The target is the S component of an ECF transporter from Streptococcus.

Target sequence: MQSNNLKYWSQTAIFVALTVVLGYIKVPTATGFLSLLDVGVYAAAFYFGGRQGALVGGLGGFLLDLLLGYPQWSLFSLVAHGGQGRLAQGIIPSRWLSGLLSSLFMVVVYAGASSLMYGPAAALPEAIPNFLQSFLGFLLAQVLVKLLRRKDG

Starting minibinder sequence: HEEGLSEEEKEELKAKHYSEIFQLSAGLIVKGLEKAREARATAPSPEDAQAIPTATAIKYTKLLLRAIILLAQNNLDQIIKDFKAMLAQ

Here is the predicted structure of the unmutated complex.
């Protein structure tokens, strides 16, 4: 009775923890750092489905912003990574198109947030790094899930 | 007979294991929050206020990826053991 519900929340909690911890792993670039958080979002979507990807991405993004000391961004990250996770699996039949559209959704949400907070000139310089972070995460998560499924029995 | 747990007893045991895994997962996140707060309080720069060293993040990542595999294998006891060991550090 309750074990299936508890299984769902345990799976969610493990992937949220993974996503948050991956958010602390930074890859240096010419414009700053790219987080590995998106790997966790896409992995949850590919492993369990887009609804759980939305939950993991939304909660993970929200919690990471709080943990990094950016509470003003936390709701924007909930929407950006929640939608990113939802679009990654189960809505769009093409894998490549889903990766493109989930990445664009995340970029548009952050561009909108930056425009509201700092004006439109702030939005464009972050758009390219944000897209690269998401699309790299999309690619890496496909490899990661393939490896996880080889080991899960 | 004692060896053959009833379906009710098997479901109850699974529920207890899943509940403990959920609590331990939340504990891992809370421990990260405590470390982030400590790092911000003592950091010499905003970049250093990124709270968890890369080596620690990699260690937690390995733990959590293994837990996903163990979950698929229905090896809940090992997940609990591994998480408790990490939290004890």
């Amino acid at each position: 009775m309750q074990s299936n519900n508890l299984k769902y929340w345990s799976q969610t909690a493990i992937f949220v923890a993974l996503t948050v911890v991956l958010g602390y792993i930074k890859v240096p670039t010419a414009t700053g750092f790219l987080s590995l958080l998106d790997v966790g979002v896409y992995a949850a979507a590919f492993y369990f489905g887009g609804r759980q990807g939305a939950l993991v991405g939304g909660l993970g993004g929200f919690l990471l912003d709080l943990l990094l000391g950016y509470p003003q961004w936390s709701l924007f990250s909930l929407v950006a990574h929640g939608g990113q996770g939802r679009l990654a699996q189960g809505i769009i039949p093409s894998r490549w198109l889903s990766g493109l559209l989930s990445s664009l959704f995340m970029v548009v949400v952050y561009a909108g947030a930056s425009s509201l907070m700092y004006g439109p000139a702030a939005a464009l310089p972050e758009a390219i790094p944000n897209f690269l972070q998401s699309f790299l995460g999309f690619l890496l998560a496909q490899v990661l899930v393939k490896l996880l499924r080889r080991k899960d029995g | 007979h004692e060896e053959g747990l009833s379906e009710e007893e098997k479901e109850e045991l699974k529920a207890k294991h899943y509940s403990e895994i959920f609590q331990l997962s939340a504990g891992l996140i809370v421990k990260g929050l405590e470390k982030a707060r400590e790092a911000r309080a003592t950091a010499p720069s905003p970049e250093d206020a990124q709270a968890i060293p890369t080596a620690t993040a990699i260690k937690y990542t390995k733990l959590l990826l293994r837990a996903i595999i163990l979950l698929a294998q229905n090896n809940l006891d090992q997940i609990i053991k591994d998480f408790k060991a990490m939290l004890a550090q």

None of these binders has been made or assayed; both the structures and the effects on binding are predictions.

The first trial is L71H, on the binder's second helix, where the leucine rests against target Q11. The prediction flags L71H as a possible affinity gain, and it becomes the reference for the next trial. The histidine keeps Q11, reaches target K7 and I14, and hydrogen-bonds to S10, although binder Y18 and R40 each lose a hydrogen bond. A ring that can both pack and hydrogen-bond probably suits this partly polar patch.

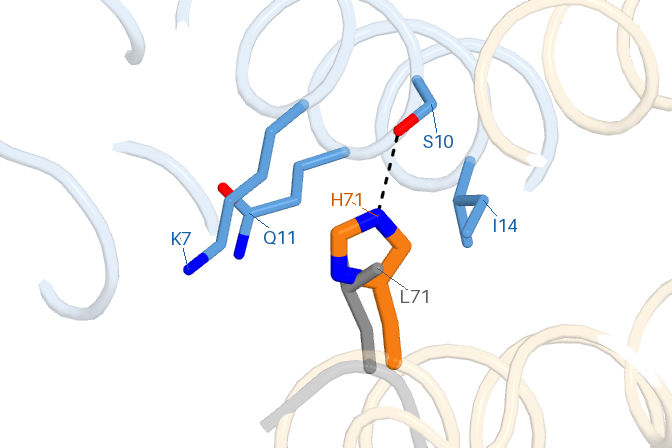
L71H, with the old side chain in gray, the new one in orange, and target K7, S10, Q11 and I14 in blue. Dashes in these pictures mark polar contacts in a single prediction; some don't hold up in repeat predictions, and the text doesn't count them.

F22I changes a phenylalanine on the binder's first helix that lies against target W9 and A13. With F22I, the binder is predicted to end up binding far worse, so F22 stays. The variant cannot be placed reliably on the target. Presumably a shorter, β-branched side chain cannot replace the broad face that the ring offers the tryptophan.

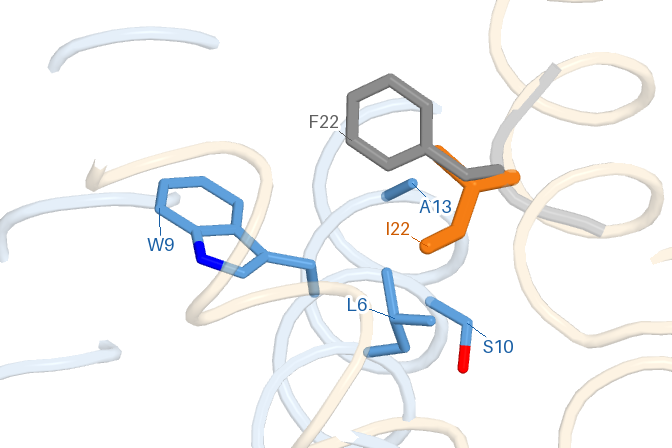
F22I, laid onto the earlier design's pose, beside target L6, W9, S10 and A13.

E11D+I58A shortens a glutamate that hydrogen-bonds to target S3 and an isoleucine that only grazes target I25. The variant shows essentially unchanged predicted binding and is not carried forward. The aspartate still bonds to S3, while the alanine makes no lasting contact, which suggests that I58 contributes little to the interface.

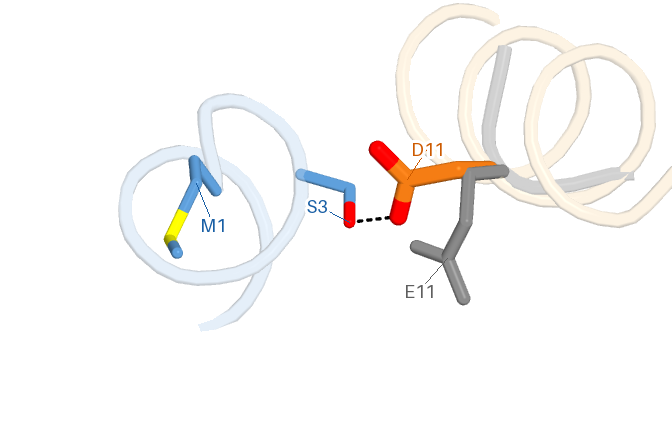
E11D beside target M1 and S3.

Y18L replaces a tyrosine that stretches across target S3, L6, K7 and S10. The substitution reduces predicted affinity for the target, and the reference keeps Y18. Leucine holds on to L6, K7 and S10 but misses S3, and binder H71 comes away from target I14. The tyrosine's longer reach seems useful for covering this end of the target helix.

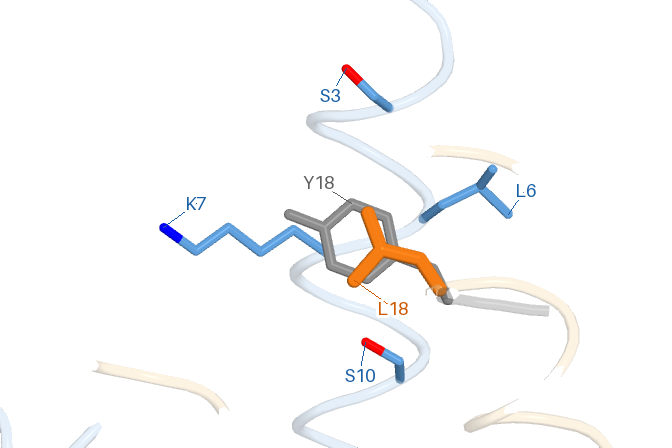
Y18L against target S3, L6, K7 and S10.

D48E+H71F alters an aspartate with no stable target contact, along with the histidine that bonds to target S10. The pair is flagged as a possible no-op for predicted affinity and is set aside. Binder E48 remains unengaged, and F71 covers target K7, S10, Q11 and I14 without the hydrogen bond. Ring packing may therefore be enough at this site.

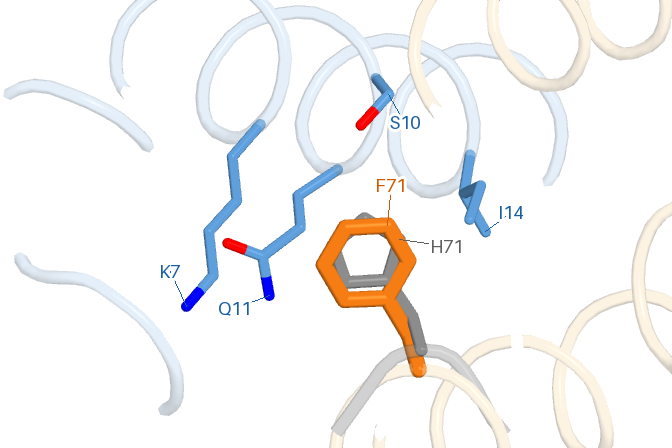
H71F among target K7, S10, Q11 and I14.

In I29A+L65M, the outgoing isoleucine touches target V16 and A17, and the leucine touches L18, L144 and L148. Here the modelled binder ends up binding about as well as before, so the reference stands. The alanine meets target A17 and V20, and the methionine loses L148. Elsewhere, binder R37 bonds to the backbone of target L67 while binder I52 and F83 lose contacts, so gains and losses may cancel.

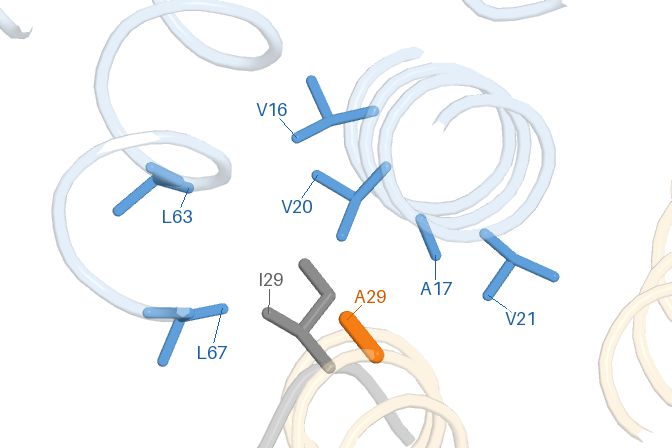
I29A with target V16, A17, V20 and V21 nearby.

E11D+A72E again shortens the partner of target S3, this time also replacing an alanine that sits against target D152. The variant shows about the same computed binding and is not kept. Binder E72 hydrogen-bonds to target Q11 and Y47, but brings its negative charge close to D152, and binder D11 now only brushes S3. Repulsion and the looser contact plausibly offset the new bonds.

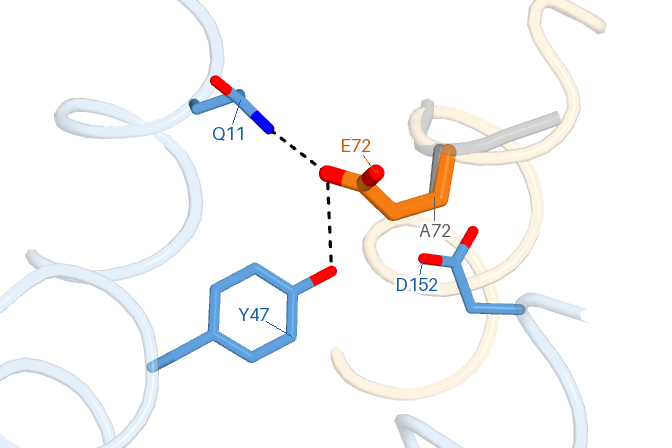
A72E beside target Q11, Y47 and D152.

G32F+L33A changes neighbours on the binder's first helix: a glycine that hardly reaches target Y24 and a leucine resting on target L67. Together the substitutions enhance predicted affinity, and both enter the reference. The phenylalanine lies against target V21 and Y24, the alanine still meets L67, and binder T61 picks up target L18. Covering hydrophobic surface left open by glycine is the likely benefit, though neither change is tested alone.

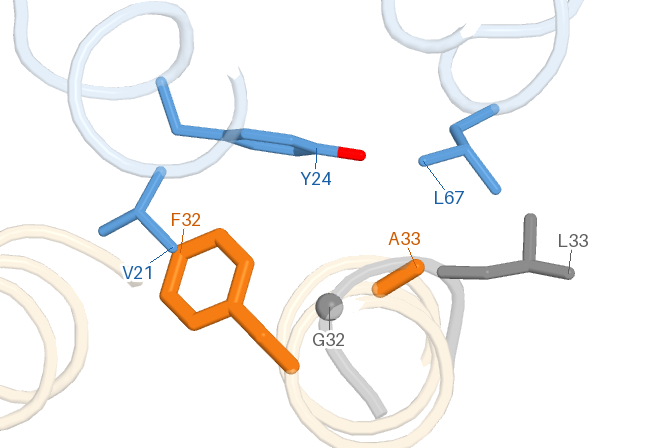
G32F+L33A facing target V21, Y24 and L67.

F32Y+Q73M adds a hydroxyl to that ring on target V21 and Y24, and replaces a glutamine that bonds to the backbone of target K151 and touches D152. The calculation flags a possible large loss of affinity, and neither substitution is retained. No dependable pose emerges, so contacts cannot explain the result. Burying the hydroxyl could be costly, as could losing the glutamine's bond in this setting, but the effects cannot be separated.

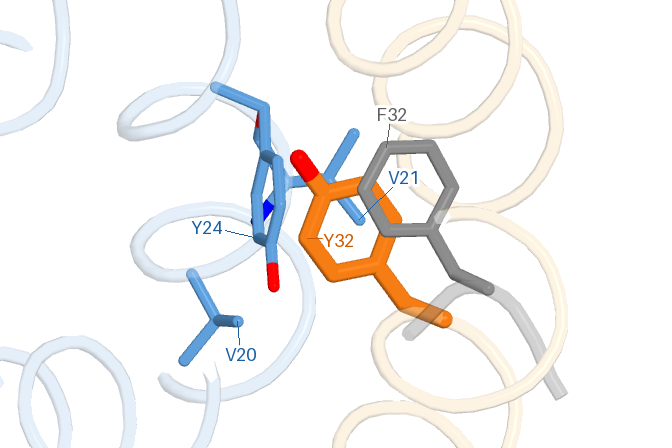
F32Y, laid onto the earlier design's pose, near target V20, V21 and Y24.

H71E puts an acid in place of the histidine that spans target K7, S10, Q11 and I14. As for its effect, the binder is expected to bind about as well as before, and H71 stays. The glutamate confines itself to target Q11, with a hydrogen bond, while binder Y18 and F22 gain interactions with target S10. These may make up for the lost ring.

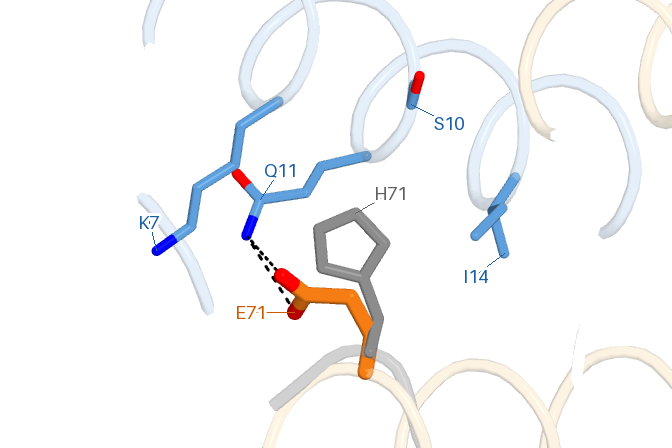
H71E with target K7, S10, Q11 and I14.

T61I+L64F enlarges two binder residues that touch target L18, the leucine also touching A17. The variant shows no real change in predicted binding and is left behind. The isoleucine extends to target V21, L22 and I25, and the phenylalanine adds I14. The contacts do not explain why this extra hydrophobic coverage brings no benefit.

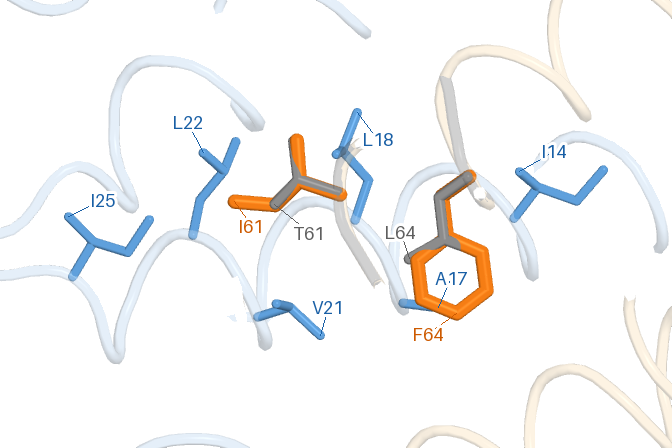
T61I+L64F along target I14, A17, L18, V21, L22 and I25.

I69E+Q73K replaces an isoleucine lying on target L148 and K151, and the glutamine bonded to that lysine's backbone. The substitutions are neutral with respect to predicted affinity, leaving the reference as it is. Binder E69 preserves the packing and forms a salt bridge with K151, but binder K73 loses the backbone bond, and A72 parts from target D152. One polar interaction has apparently been traded for another.

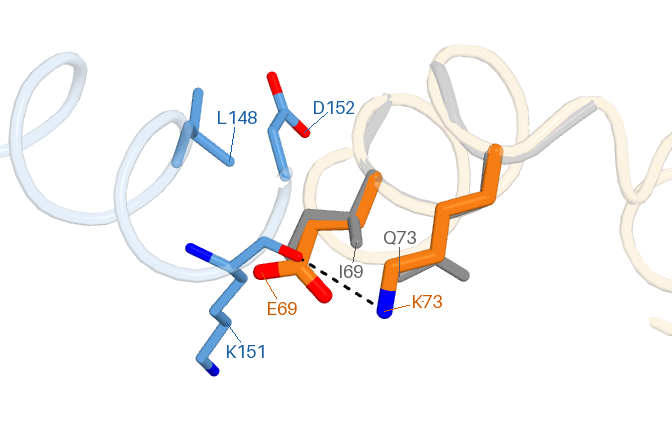
I69E+Q73K near target L148, K151 and D152.

F32V+P53I shrinks the side chain on target V21 and Y24 and replaces a second-helix proline that has no consistent target contact. The prediction flags a possible affinity gain, and this becomes the reference. Valine keeps both of the ring's partners, and the isoleucine joins it on Y24. Binder Q50 now bonds to the Y24 backbone and touches target K26, while binder L64 reaches V21. The aliphatic pair may fit the tyrosine better, and losing proline may relax the helix, but the credit belongs to the combination.

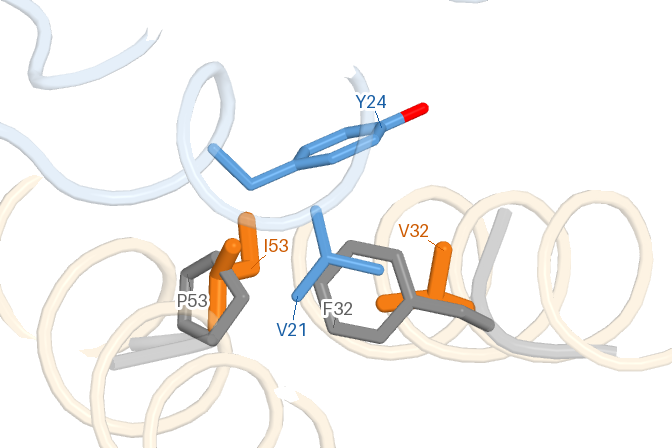
F32V+P53I against target V21 and Y24.

A72G+Q73M removes the methyl group on target D152 and the amide bonded to the target K151 backbone. With this pair, the binder ends up with much the same predicted affinity, so neither is adopted. The methionine settles on target Q11, F15 and Y47, while the glycine only skims K151, and binder Y60, L64 and L65 shed contacts. Packing seems merely redistributed. Methionine at 73 is thus tolerated, at least in this background.

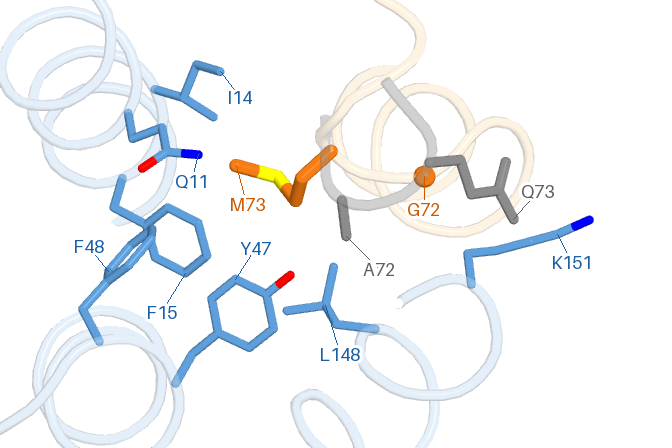
A72G+Q73M, with the old binder laid onto the new pose, near target Q11, F15, Y47 and K151.

T54I+T61L replaces two threonines, the first at the fringe of target Y24, I25 and K26, the second now resting on target L22. The variant shows effectively unchanged modelled binding, and both threonines stay. The new side chains make the same contacts as the old, while binder Q50 loses its hold on the target and V32 leaves target V21. Added hydrophobicity appears to buy little here.

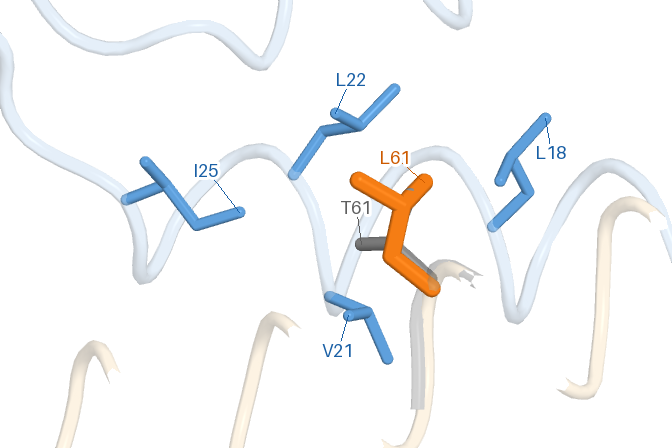
T61L beside target L18, V21, L22 and I25.

H71Q+Q73W changes the binder's hydrogen-bond partners for target S10 and the K151 backbone. The substitutions are computed to be neutral for affinity and are not taken up. The new glutamine bonds to S10 and touches target Q11, and the tryptophan maintains the bond to K151. Preserving both bonds probably makes the exchange tolerable.

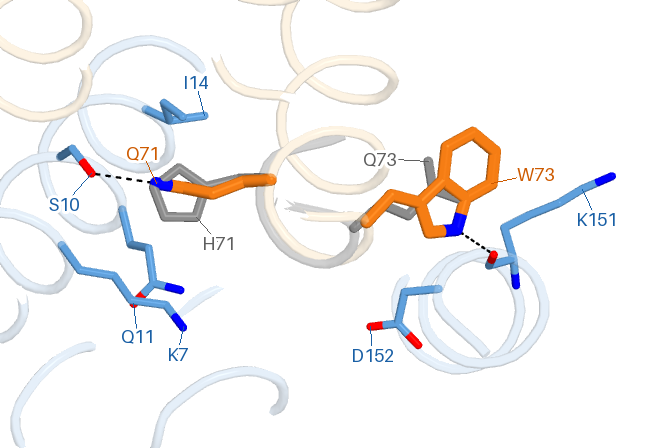
H71Q+Q73W with target K7, S10, Q11, I14, K151 and D152.

I29V+A57S trims the isoleucine on target V16 and A17 and adds a hydroxyl to the alanine on target I25. It is flagged as possibly making no difference to predicted affinity, and the reference holds. Valine keeps A17 and exchanges V16 for target V20, while serine stays on I25. This hydrophobic stretch seems to accept several packing arrangements.

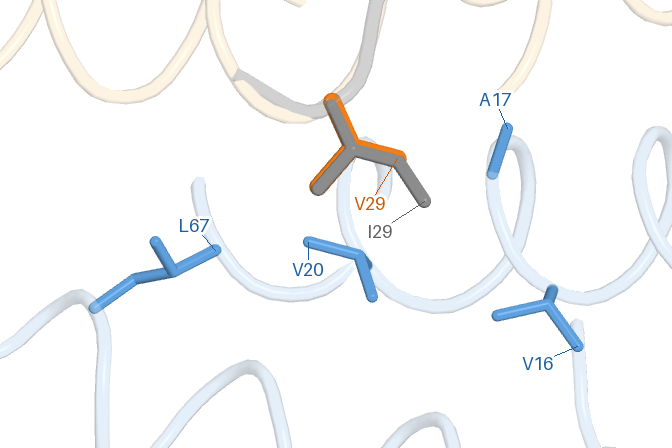
I29V near target V16, A17, V20 and L67.

A57L+T61S enlarges that same alanine on target I25 and shortens the threonine on target L22. In the model, the binder ends up binding about as well as before, and the pair is not kept. Leucine adds target Y24, but serine makes only glancing contacts and binder I68 loses target L148, so the changes may balance out.

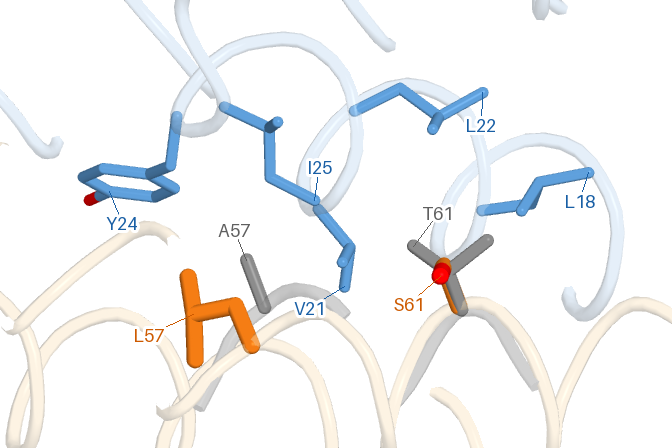
A57L+T61S along target L18, V21, L22, Y24 and I25.

The best design overall is the reference established by F32V+P53I. It differs from the start by G32V+L33A+P53I+L71H, is predicted to bind far better, and has a confidently modelled interface.

Final sequence: HEEGLSEEEKEELKAKHYSEIFQLSAGLIVKVAEKAREARATAPSPEDAQAIITATAIKYTKLLLRAIILHAQNNLDQIIKDFKAMLAQ

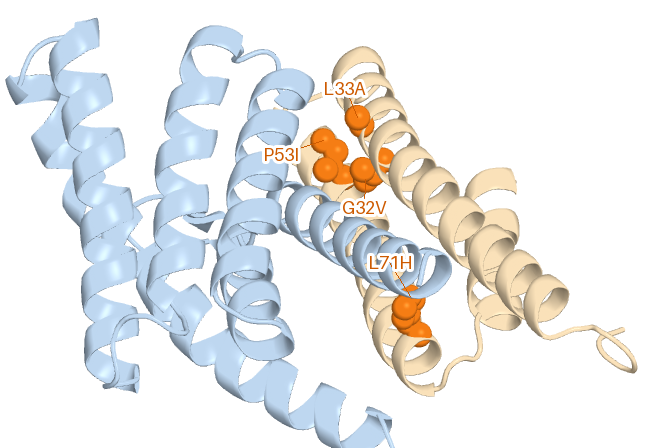
The whole final complex, with the target in pale blue, the binder in pale orange and the side chains that differ from the start as orange spheres.

Against this target, the predictions favor two helices laid along a mostly hydrophobic surface, with hydrogen bonds toward its ends. On the binder's first helix they favor aromatic residues: Y18 across target S3 to S10, and especially F22 against target W9 and A13. Binder L64, L65 and I68 supply central hydrophobic packing around target I14, F15, L18 and L148, although I68 is never varied. Near target V21 and Y24, the preferred combination is valine at binder position 32 with isoleucine at 53, and alanine suffices at 33. At position 71, facing target S10 and Q11, histidine is favored over leucine, and variants carrying glutamate, glutamine or phenylalanine do about as well as histidine.

Binder positions 29, 57 and 61 tolerate several side chains, and neither extra bulk along the middle of the second helix nor new charges near target K151 and D152 improve predicted binding in the combinations tried. The changes to avoid are replacing the rings at 18 and 22 with smaller aliphatic side chains, and combining tyrosine at 32 with methionine at 73.